# Exploring substitutions in a minibinder against L-rhamnose mutarotase

Target, L-rhamnose mutarotase: MKRYGSIIGVRPEKLEEYKKLHAAVWPEVLRTIRECHIRNYSIYYKDGLLFSYYEYVGTDYEADMKKMAADPVTQKWWTFCEPCQQPLDTRADGEWWAVMEEVFHTD

Starting binder: GPPGYERPPVDEEIFERVYEALKEYAEEKGLDEDRLYYIVEYGARVFKDPLSEEARRELKELIEENARQ

Here is the predicted structure of the unmutated complex.
Amino acid sequence: MKRYGSIIGVRPEKLEEYKKLHAAVWPEVLRTIRECHIRNYSIYYKDGLLFSYYEYVGTDYEADMKKMAADPVTQKWWTFCEPCQQPLDTRADGEWWAVMEEVFHTD
Amino acid sequence: GPPGYERPPVDEEIFERVYEALKEYAEEKGLDEDRLYYIVEYGARVFKDPLSEEARRELKELIEENARQ
């Protein structure tokens, strides 16, 4: 199992829309998340920022993330979500959400 | 969506053709240009022929749904 934390901005005028979308995430999107071996997926909001946390319990992270990114329903879902977000200038190449460093963990 | 993974690249010429096909309708519905960008990218990526009648109908519905947000 591996843990992933990430951060992205949210446009202030679209925060309510973002929250409304995530109050009723489409069942097919949730199914794809589970099929890609993602568990305990949470998104938190504070001070203009969204923080994501999830655990990956699969065996091939790269393959599962490519499978998710290629899913048409997931891509359609992102056409609603991504306009609400504001990527960080400090993100690495190829990132939408910026991946955070884990500085502490305990079971 | 899970962070850190890029979507398959989109052919720039296909993107431009889909954009031109939809831009007038998007303006009519009051859709922001940045939202249109994501919808055009989606269409260019997921349809075998994104300029087909079927694809344009679905993309116009997606424009309408996003314009209501």
């Amino acid at each position: 199992m591996k843990r992933y934390g990430s951060i992205i901005g949210v446009r202030p005028e679209k925060l309510e829309e973002y929250k409304k979308l995530h109050a009723a995430v489409w069942p097919e999107v949730l199914r794809t998340i589970r099929e890609c071996h993602i568990r305990n997926y949470s998104i938190y909001y504070k001070d203009g920022l969204l923080f994501s946390y999830y655990e990956y319990v699969g065996t091939d992270y790269e393959a599962d993330m490519k499978k998710m990114a290629a899913d048409p329903v997931t891509q359609k879902w992102w056409t609603f979500c991504e306009p609400c977000q504001q990527p960080l200038d400090t993100r690495a190449d190829g990132e939408w959400w910026a991946v955070m460093e884990e500085v502490f963990h305990t079971d | 969506g899970p962070p850190g993974y890029e979507r398959p690249p989109v052919d720039e010429e296909i993107f431009e053709r889909v954009y031109e096909a939809l831009k007038e309708y998007a303006e009519e519905k009051g859709l922001d240009e940045d939202r249109l960008y994501y919808i055009v990218e989606y269409g260019a990526r997921v349809f075998k022929d994104p300029l087909s009648e079927e694809a344009r109908r679905e993309l116009k519905e997606l424009i309408e749904e996003n314009a209501r947000q």

All structures and binding outcomes described here are computed predictions, not measurements.

## 1. N66H

Binder N66, in helix 3, rests against target F80. The N66H variant is predicted to gain affinity and becomes the working design.

Histidine keeps the F80 contact and also reaches target T79, forming a hydrogen bond. A ring that combines a flat surface with polar nitrogens probably suits this pairing of an aromatic residue and a hydroxyl group.

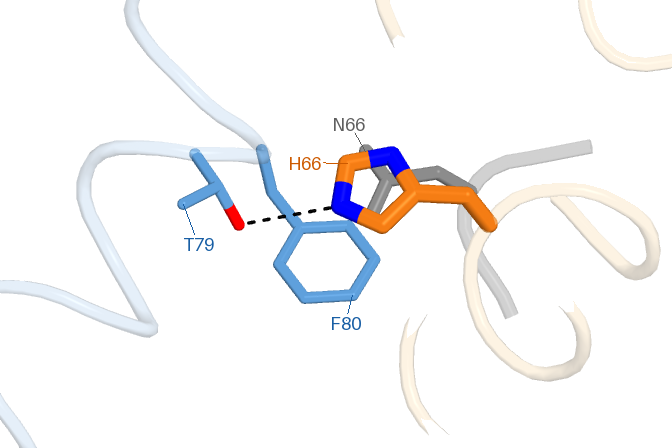
N66H beside target T79 and F80, with the old side chain gray, the new one orange and target residues blue. Dashes in these pictures mark polar contacts in a single prediction; some don't hold up in repeat predictions, and the text doesn't count them.

## 2. R35M+H66L

Here R35M+H66L is examined. Binder R35, in helix 2, forms a salt bridge with target E17, touches P83 and lies near the like-charged K14; binder H66 hydrogen-bonds to target T79. Predicted binding is greatly diminished, and the pair is dropped.

M35 only grazes target K14 and P83, while L66 touches target T79 and F80 without a hydrogen bond. Either lost polar interaction could be responsible, and this mutant cannot separate them.

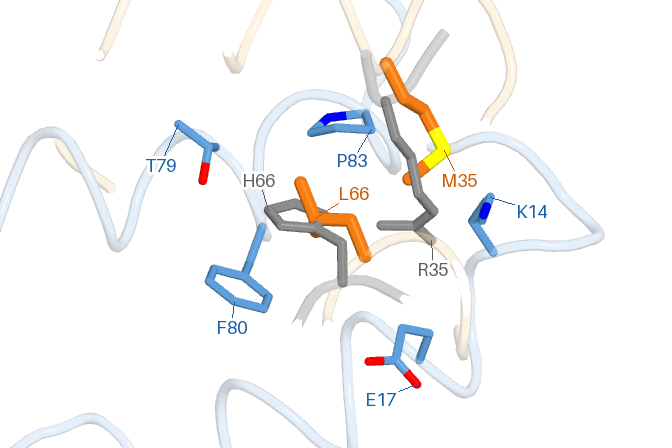
R35M+H66L with target K14, E17, T79, F80 and P83.

## 3. G4N+R35M

Binder G4, in the N-terminal loop, brushes target G94, E95 and W97, while binder R35 pairs with target E17. Carrying G4N+R35M, the binder is expected to bind less readily, so neither substitution is kept.

N4 gains hydrogen bonds to the backbone of target W96 and W97. However, the E17 salt bridge disappears, as does the one between binder D34 and target R11. These losses may outweigh anything the loop gains.

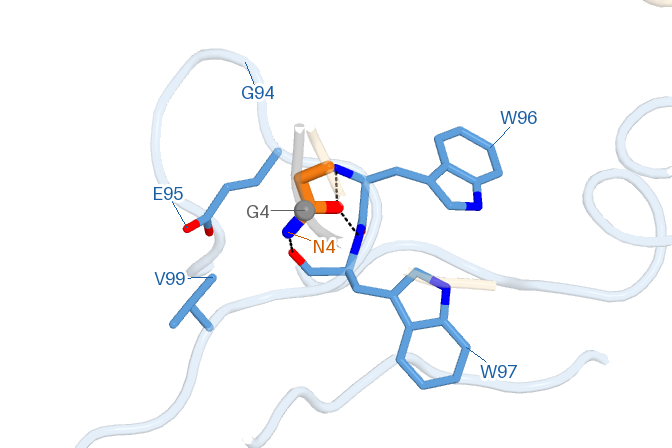
G4N with target G94, E95, W96, W97 and V99.

## 4. P3M+Y42Q

Binder P3, in the loop, nestles against target Y54, M65 and M68; binder Y42, in helix 2, lies across target Q75, K76 and T79. Calculations indicate that P3M+Y42Q strongly disfavors complex formation, and the working design stands.

The mutant cannot be placed reliably, so its contacts offer no explanation. Losing proline's rigidity, tyrosine's broad surface, or both could be the cause.

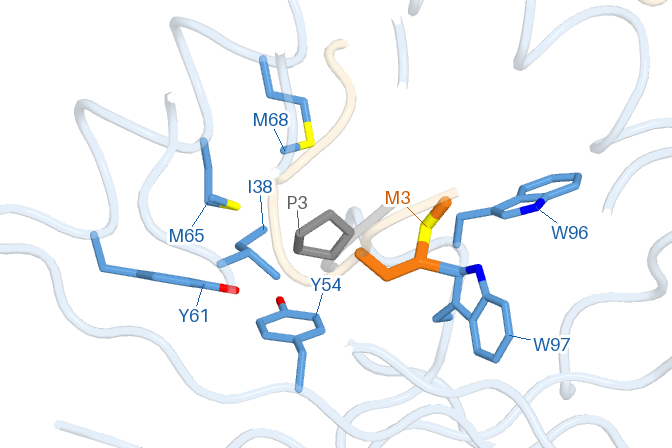
P3M amid target residues including Y54, Y61, M65, M68 and W97.

## 5. H66M

Binder H66 touches target T79 and F80 and hydrogen-bonds to the threonine. The H66M variant suffers a large loss of predicted affinity and is discarded.

Methionine still reaches both residues, but the hydrogen bond is gone, along with a salt bridge from binder E65 to target K76. Nonpolar contact alone seems insufficient to replace histidine.

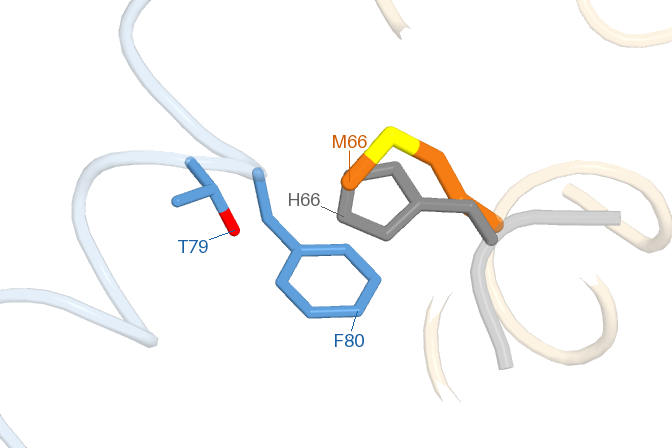
H66M next to target T79 and F80.

## 6. Y42L

Here Y42L is examined, replacing the binder ring that covers target Q75, K76 and T79. Modelled binding is diminished, so tyrosine stays.

Leucine retains Q75 and T79 but misses K76, and binder L62 loses touch with target F80. The shorter side chain probably spans too little of this target helix.

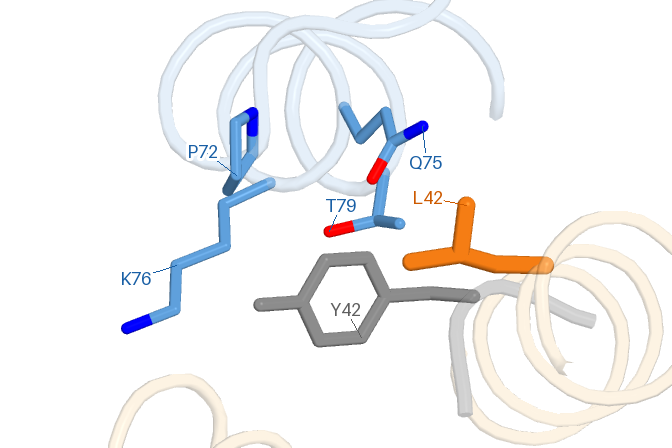
Y42L with target P72, Q75, K76 and T79.

## 7. V46I

Binder V46, in helix 2, leans on target Q75. With V46I, the binder is predicted to bind much as before, and the working design keeps valine.

Isoleucine's extra carbon brings target P72 into contact alongside Q75. The added surface may be too small or too exposed to matter.

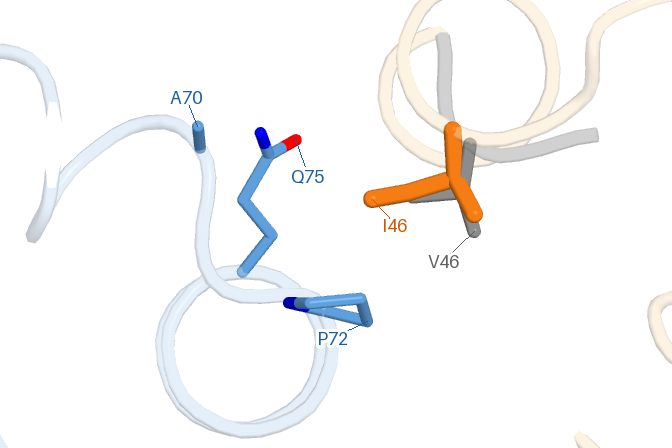
V46I with target A70, P72 and Q75.

## 8. G4L

Binder G4 has no side chain and only skims target G94, E95 and W97. Calculations indicate that G4L is roughly neutral toward complex formation, and it is not adopted.

Leucine settles against target A69 and W78. Any benefit from covering these nonpolar surfaces may be offset by giving up glycine's backbone freedom.

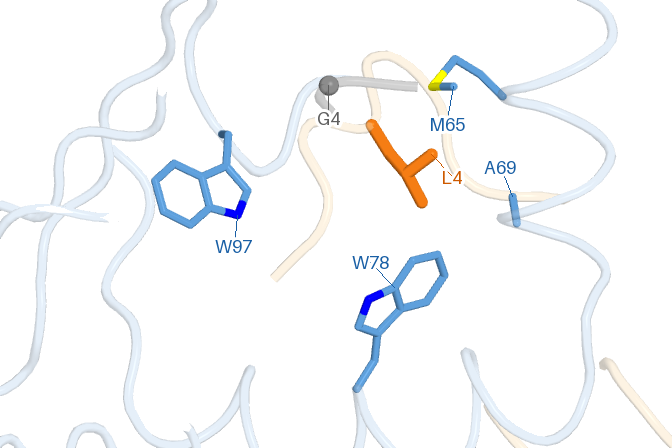
G4L with target M65, A69, W78 and W97.

## 9. V46L

This mutant puts leucine in place of binder V46, which contacts target Q75. The V46L variant approximately keeps its predicted affinity, leaving the working design unchanged.

Leucine trades Q75 for target P72, and binder P3 gains a backbone hydrogen bond to target Y54. Together with V46I, this suggests that position 46 tolerates different aliphatic shapes.

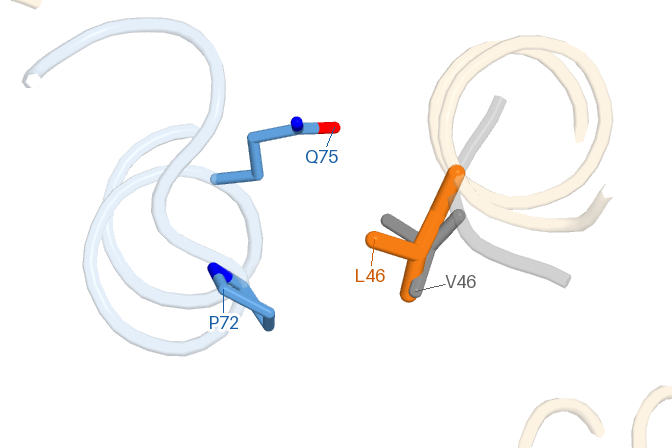
V46L beside target P72 and Q75.

## 10. G1M

Here G1M is examined at the binder's N-terminus, where glycine makes a backbone hydrogen bond to target Y41. Computed binding is essentially unaffected, and the substitution is not carried forward.

Methionine preserves that bond and adds contact with target W78 and W97. The contacts do not explain the lack of benefit, though immobilizing a flexible side chain may carry a cost.

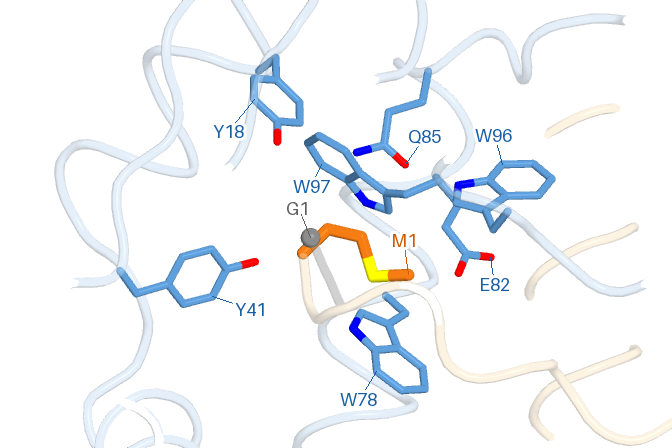
G1M amid target residues including Y41, W78, W96 and W97.

## 11. P2A+L62E

Binder P2 touches target W78 and makes a backbone hydrogen bond to W97; binder L62, in helix 3, sits against target K76 and F80. Bearing P2A+L62E, the binder is expected to bind less readily, and both substitutions are set aside.

A2 keeps W78 but loses the hydrogen bond. E62 forms a salt bridge with K76 but leaves F80. A looser loop or reduced nonpolar contact could outweigh that bridge and the new backbone hydrogen bonds at binder G1 and P3.

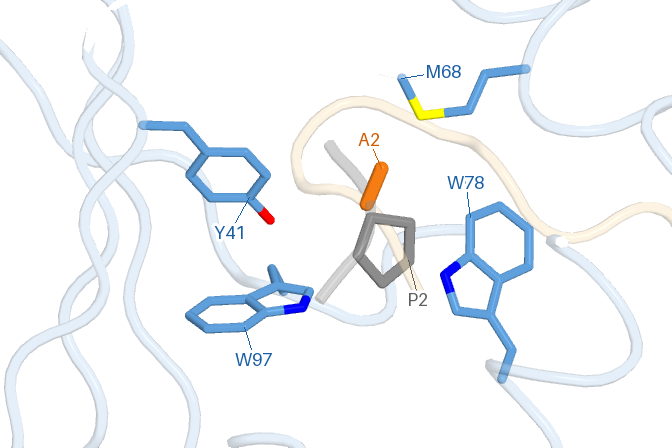
P2A with target Y41, M68, W78 and W97.

## 12. Y38W+E65Q

Binder Y38, in helix 2, contacts target T79, E82, P83 and W96, and binder E65 pairs with target K76. Calculations indicate that Y38W+E65Q disfavors complex formation, so the working design is retained.

Tryptophan reaches the same partners as tyrosine, while Q65 exchanges the salt bridge for contact with target F80. Extra bulk and lost charge are both plausible causes.

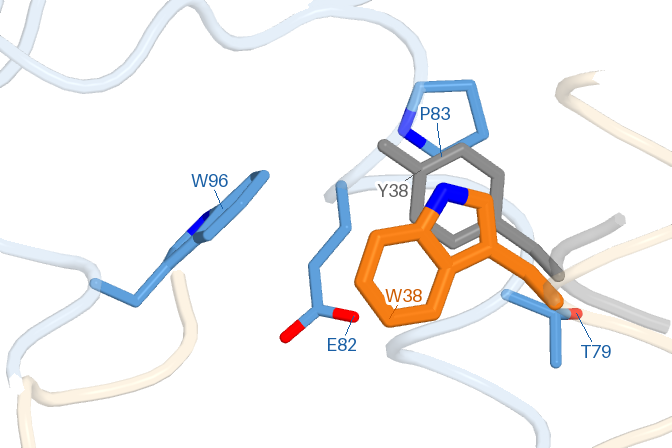
Y38W with target T79, E82, P83 and W96.

## 13. Y42H

Histidine now replaces binder Y42, which stretches over target Q75, K76 and T79. The Y42H variant loses predicted affinity and is not kept.

Like leucine, histidine holds Q75 and T79 but loses K76. Aromatic character alone appears insufficient; tyrosine's reach probably matters.

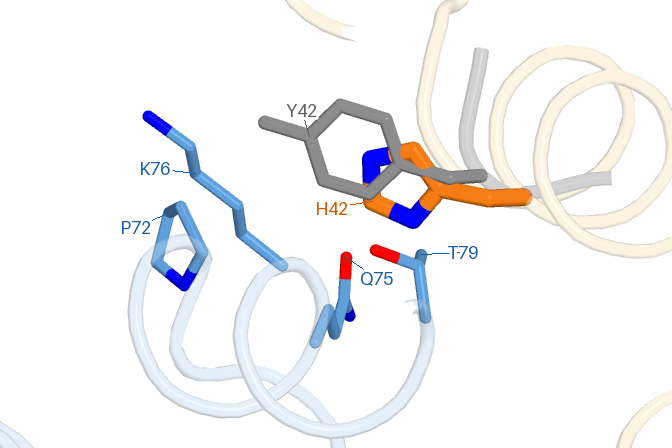
Y42H with target P72, Q75, K76 and T79.

## 14. Y38V

Here Y38V is examined, shrinking the binder side chain that meets target T79, E82, P83 and W96. Predicted binding is enhanced, and Y38V joins N66H in the working design.

Valine touches only T79 and P83, while binder R45 picks up target Q75. A compact side chain may let helix 2 sit more comfortably against the target. More contacts do not necessarily mean a better fit.

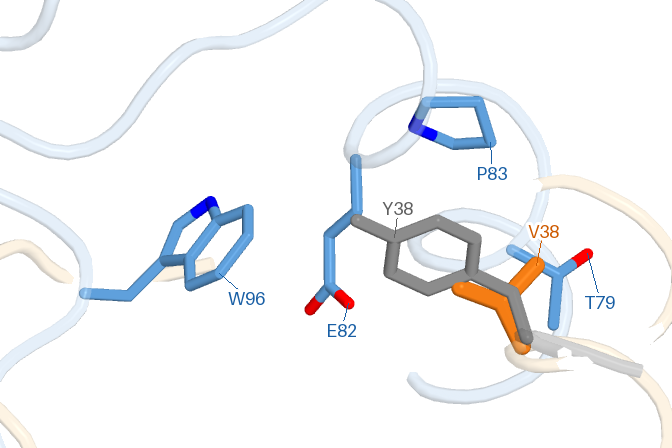
Y38V with target T79, E82, P83 and W96.

## 15. L62M

Binder L62 lies against target K76 and F80. With L62M, the modelled binder binds about as before, so leucine remains.

Methionine keeps K76 and swaps F80 for target T79. Contact with F80 from this position thus seems dispensable, at least when another contact replaces it and the side chain stays nonpolar.

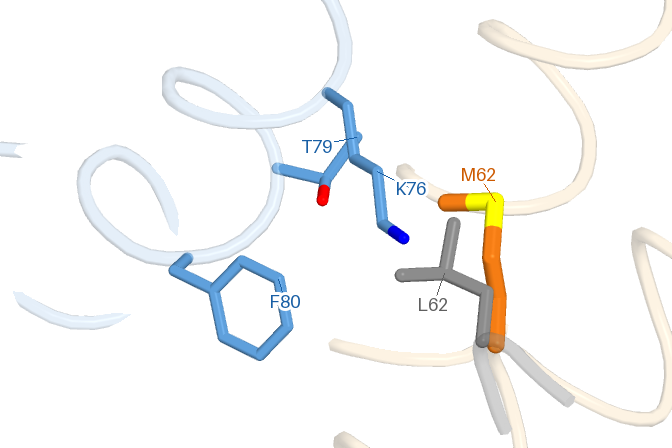
L62M with target K76, T79 and F80.

## 16. G1Y+E6A

In the working design, binder G1 makes only glancing contact with target Y41, W78 and W97, and binder E6, in the same loop, touches target G94. Calculations indicate that G1Y+E6A favors complex formation, and both substitutions are carried forward.

Y1 rests on target A69 and W78, and A6 keeps G94. Binder P3 gains a backbone hydrogen bond to target Y61. Binder R7 leaves target W78 for W96 and bonds backbone to backbone with G94. The loop appears better seated, but neither substitution can be credited alone.

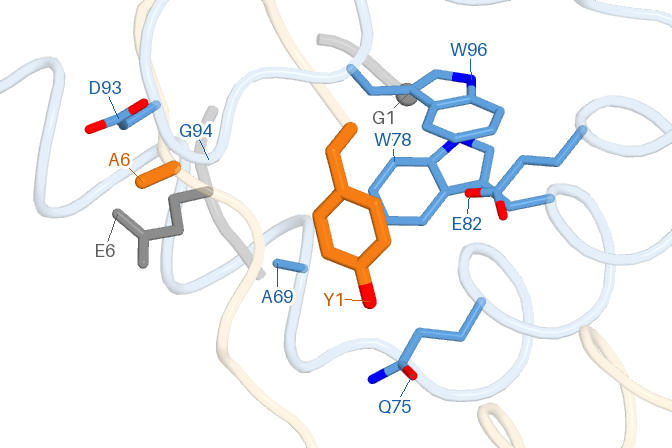
G1Y+E6A amid target residues including A69, W78, G94 and W96.

## 17. H66I

Isoleucine replaces binder H66, the neighbor of target F80 and hydrogen-bond partner of target T79. The H66I variant is predicted to lose affinity sharply, and histidine stays.

I66 touches both residues but cannot make the bond. The salt bridge from binder R35 to target E17 also disappears. As with methionine, the result suggests that histidine's polar interaction helps position the surrounding interface.

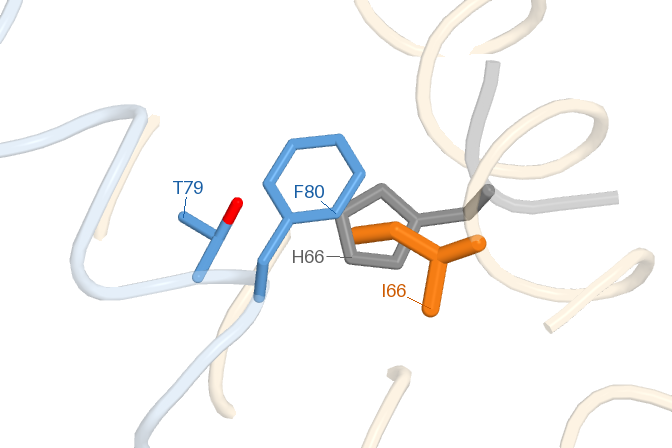
H66I beside target T79 and F80.

## 18. Y1G+V38Y

Here Y1G+V38Y is examined, restoring two starting residues. Binder Y1 contacts target A69 and W78, and binder V38 contacts target T79 and P83. Computed binding is diminished, so the working design stands.

G1 bonds to target Y41 again and Y38 regains target E82 and W96, but the loop's backbone hydrogen bonds to target Y61 and G94 vanish. Binder A6 is still present, so it seems unable to secure those bonds by itself.

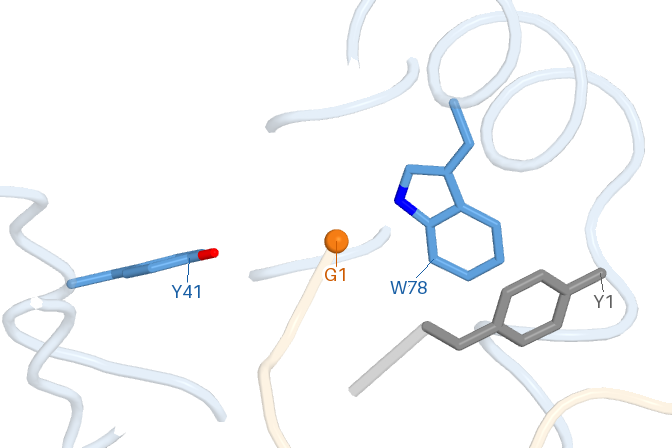
Y1G with target Y41 and W78, the old binder overlaid on the new pose.

## 19. R35M

Binder R35 pairs with target E17 and touches P83, close to the positive target K14. Carrying R35M alone, the binder is predicted to bind far less readily, and the mutant is rejected.

Methionine keeps P83, but the E17 salt bridge is lost. So is the bridge from binder D34 to target R11, as in both earlier mutants containing R35M. These charge pairs probably matter more than any repulsion from K14.

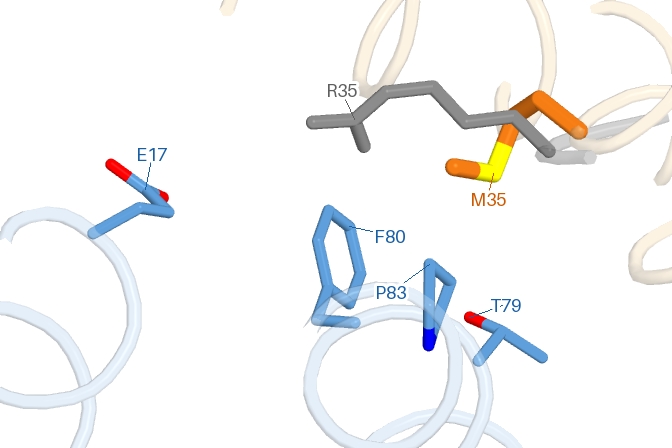
R35M with target E17, T79, F80 and P83.

## The final design and what the target favors

The best design overall comes from mutant 16 and carries G1Y+E6A+Y38V+N66H. It is predicted to bind far better than the starting binder, with a confidently modelled interface.

Final binder: YPPGYARPPVDEEIFERVYEALKEYAEEKGLDEDRLYVIVEYGARVFKDPLSEEARRELKELIEEHARQ

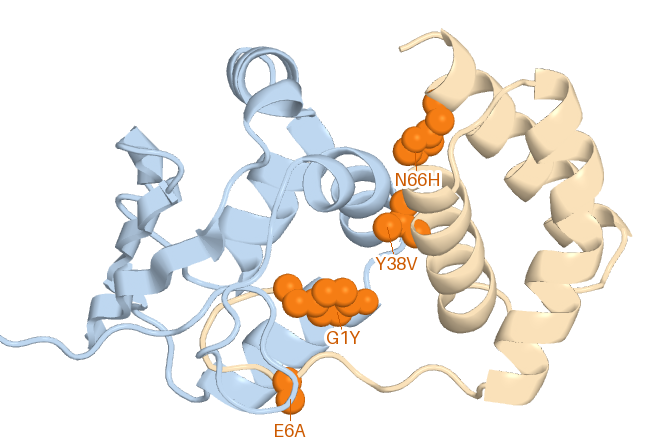
The final complex, with the target pale blue, the binder pale orange and side chains that differ from the start as orange spheres.

The predictions most clearly favor two polar anchors on the binder: histidine at 66, hydrogen-bonded to target T79 beside F80, and arginine at 35, paired with target E17. Every nonpolar replacement tested alone at these positions fares far worse.

Along the target's helical surface from Q75 to P83, they favor matching size to position. Binder position 42 prefers a long aromatic side chain that reaches target K76, whereas 38 does better with compact valine than with tyrosine. Binder positions 46 and 62 accept the similar nonpolar residues tested, without gain.

In the binder's N-terminal loop, the predictions favor Y1 together with A6, placing a ring against target A69 and W78 and backbone hydrogen bonds at target Y61 and G94. Retaining binder P2, P3 and E65 is prudent, although each is changed only in a double mutant. The substitutions to avoid are those that trade a polar anchor for nonpolar contact, shorten position 42, or put bulk back at 38.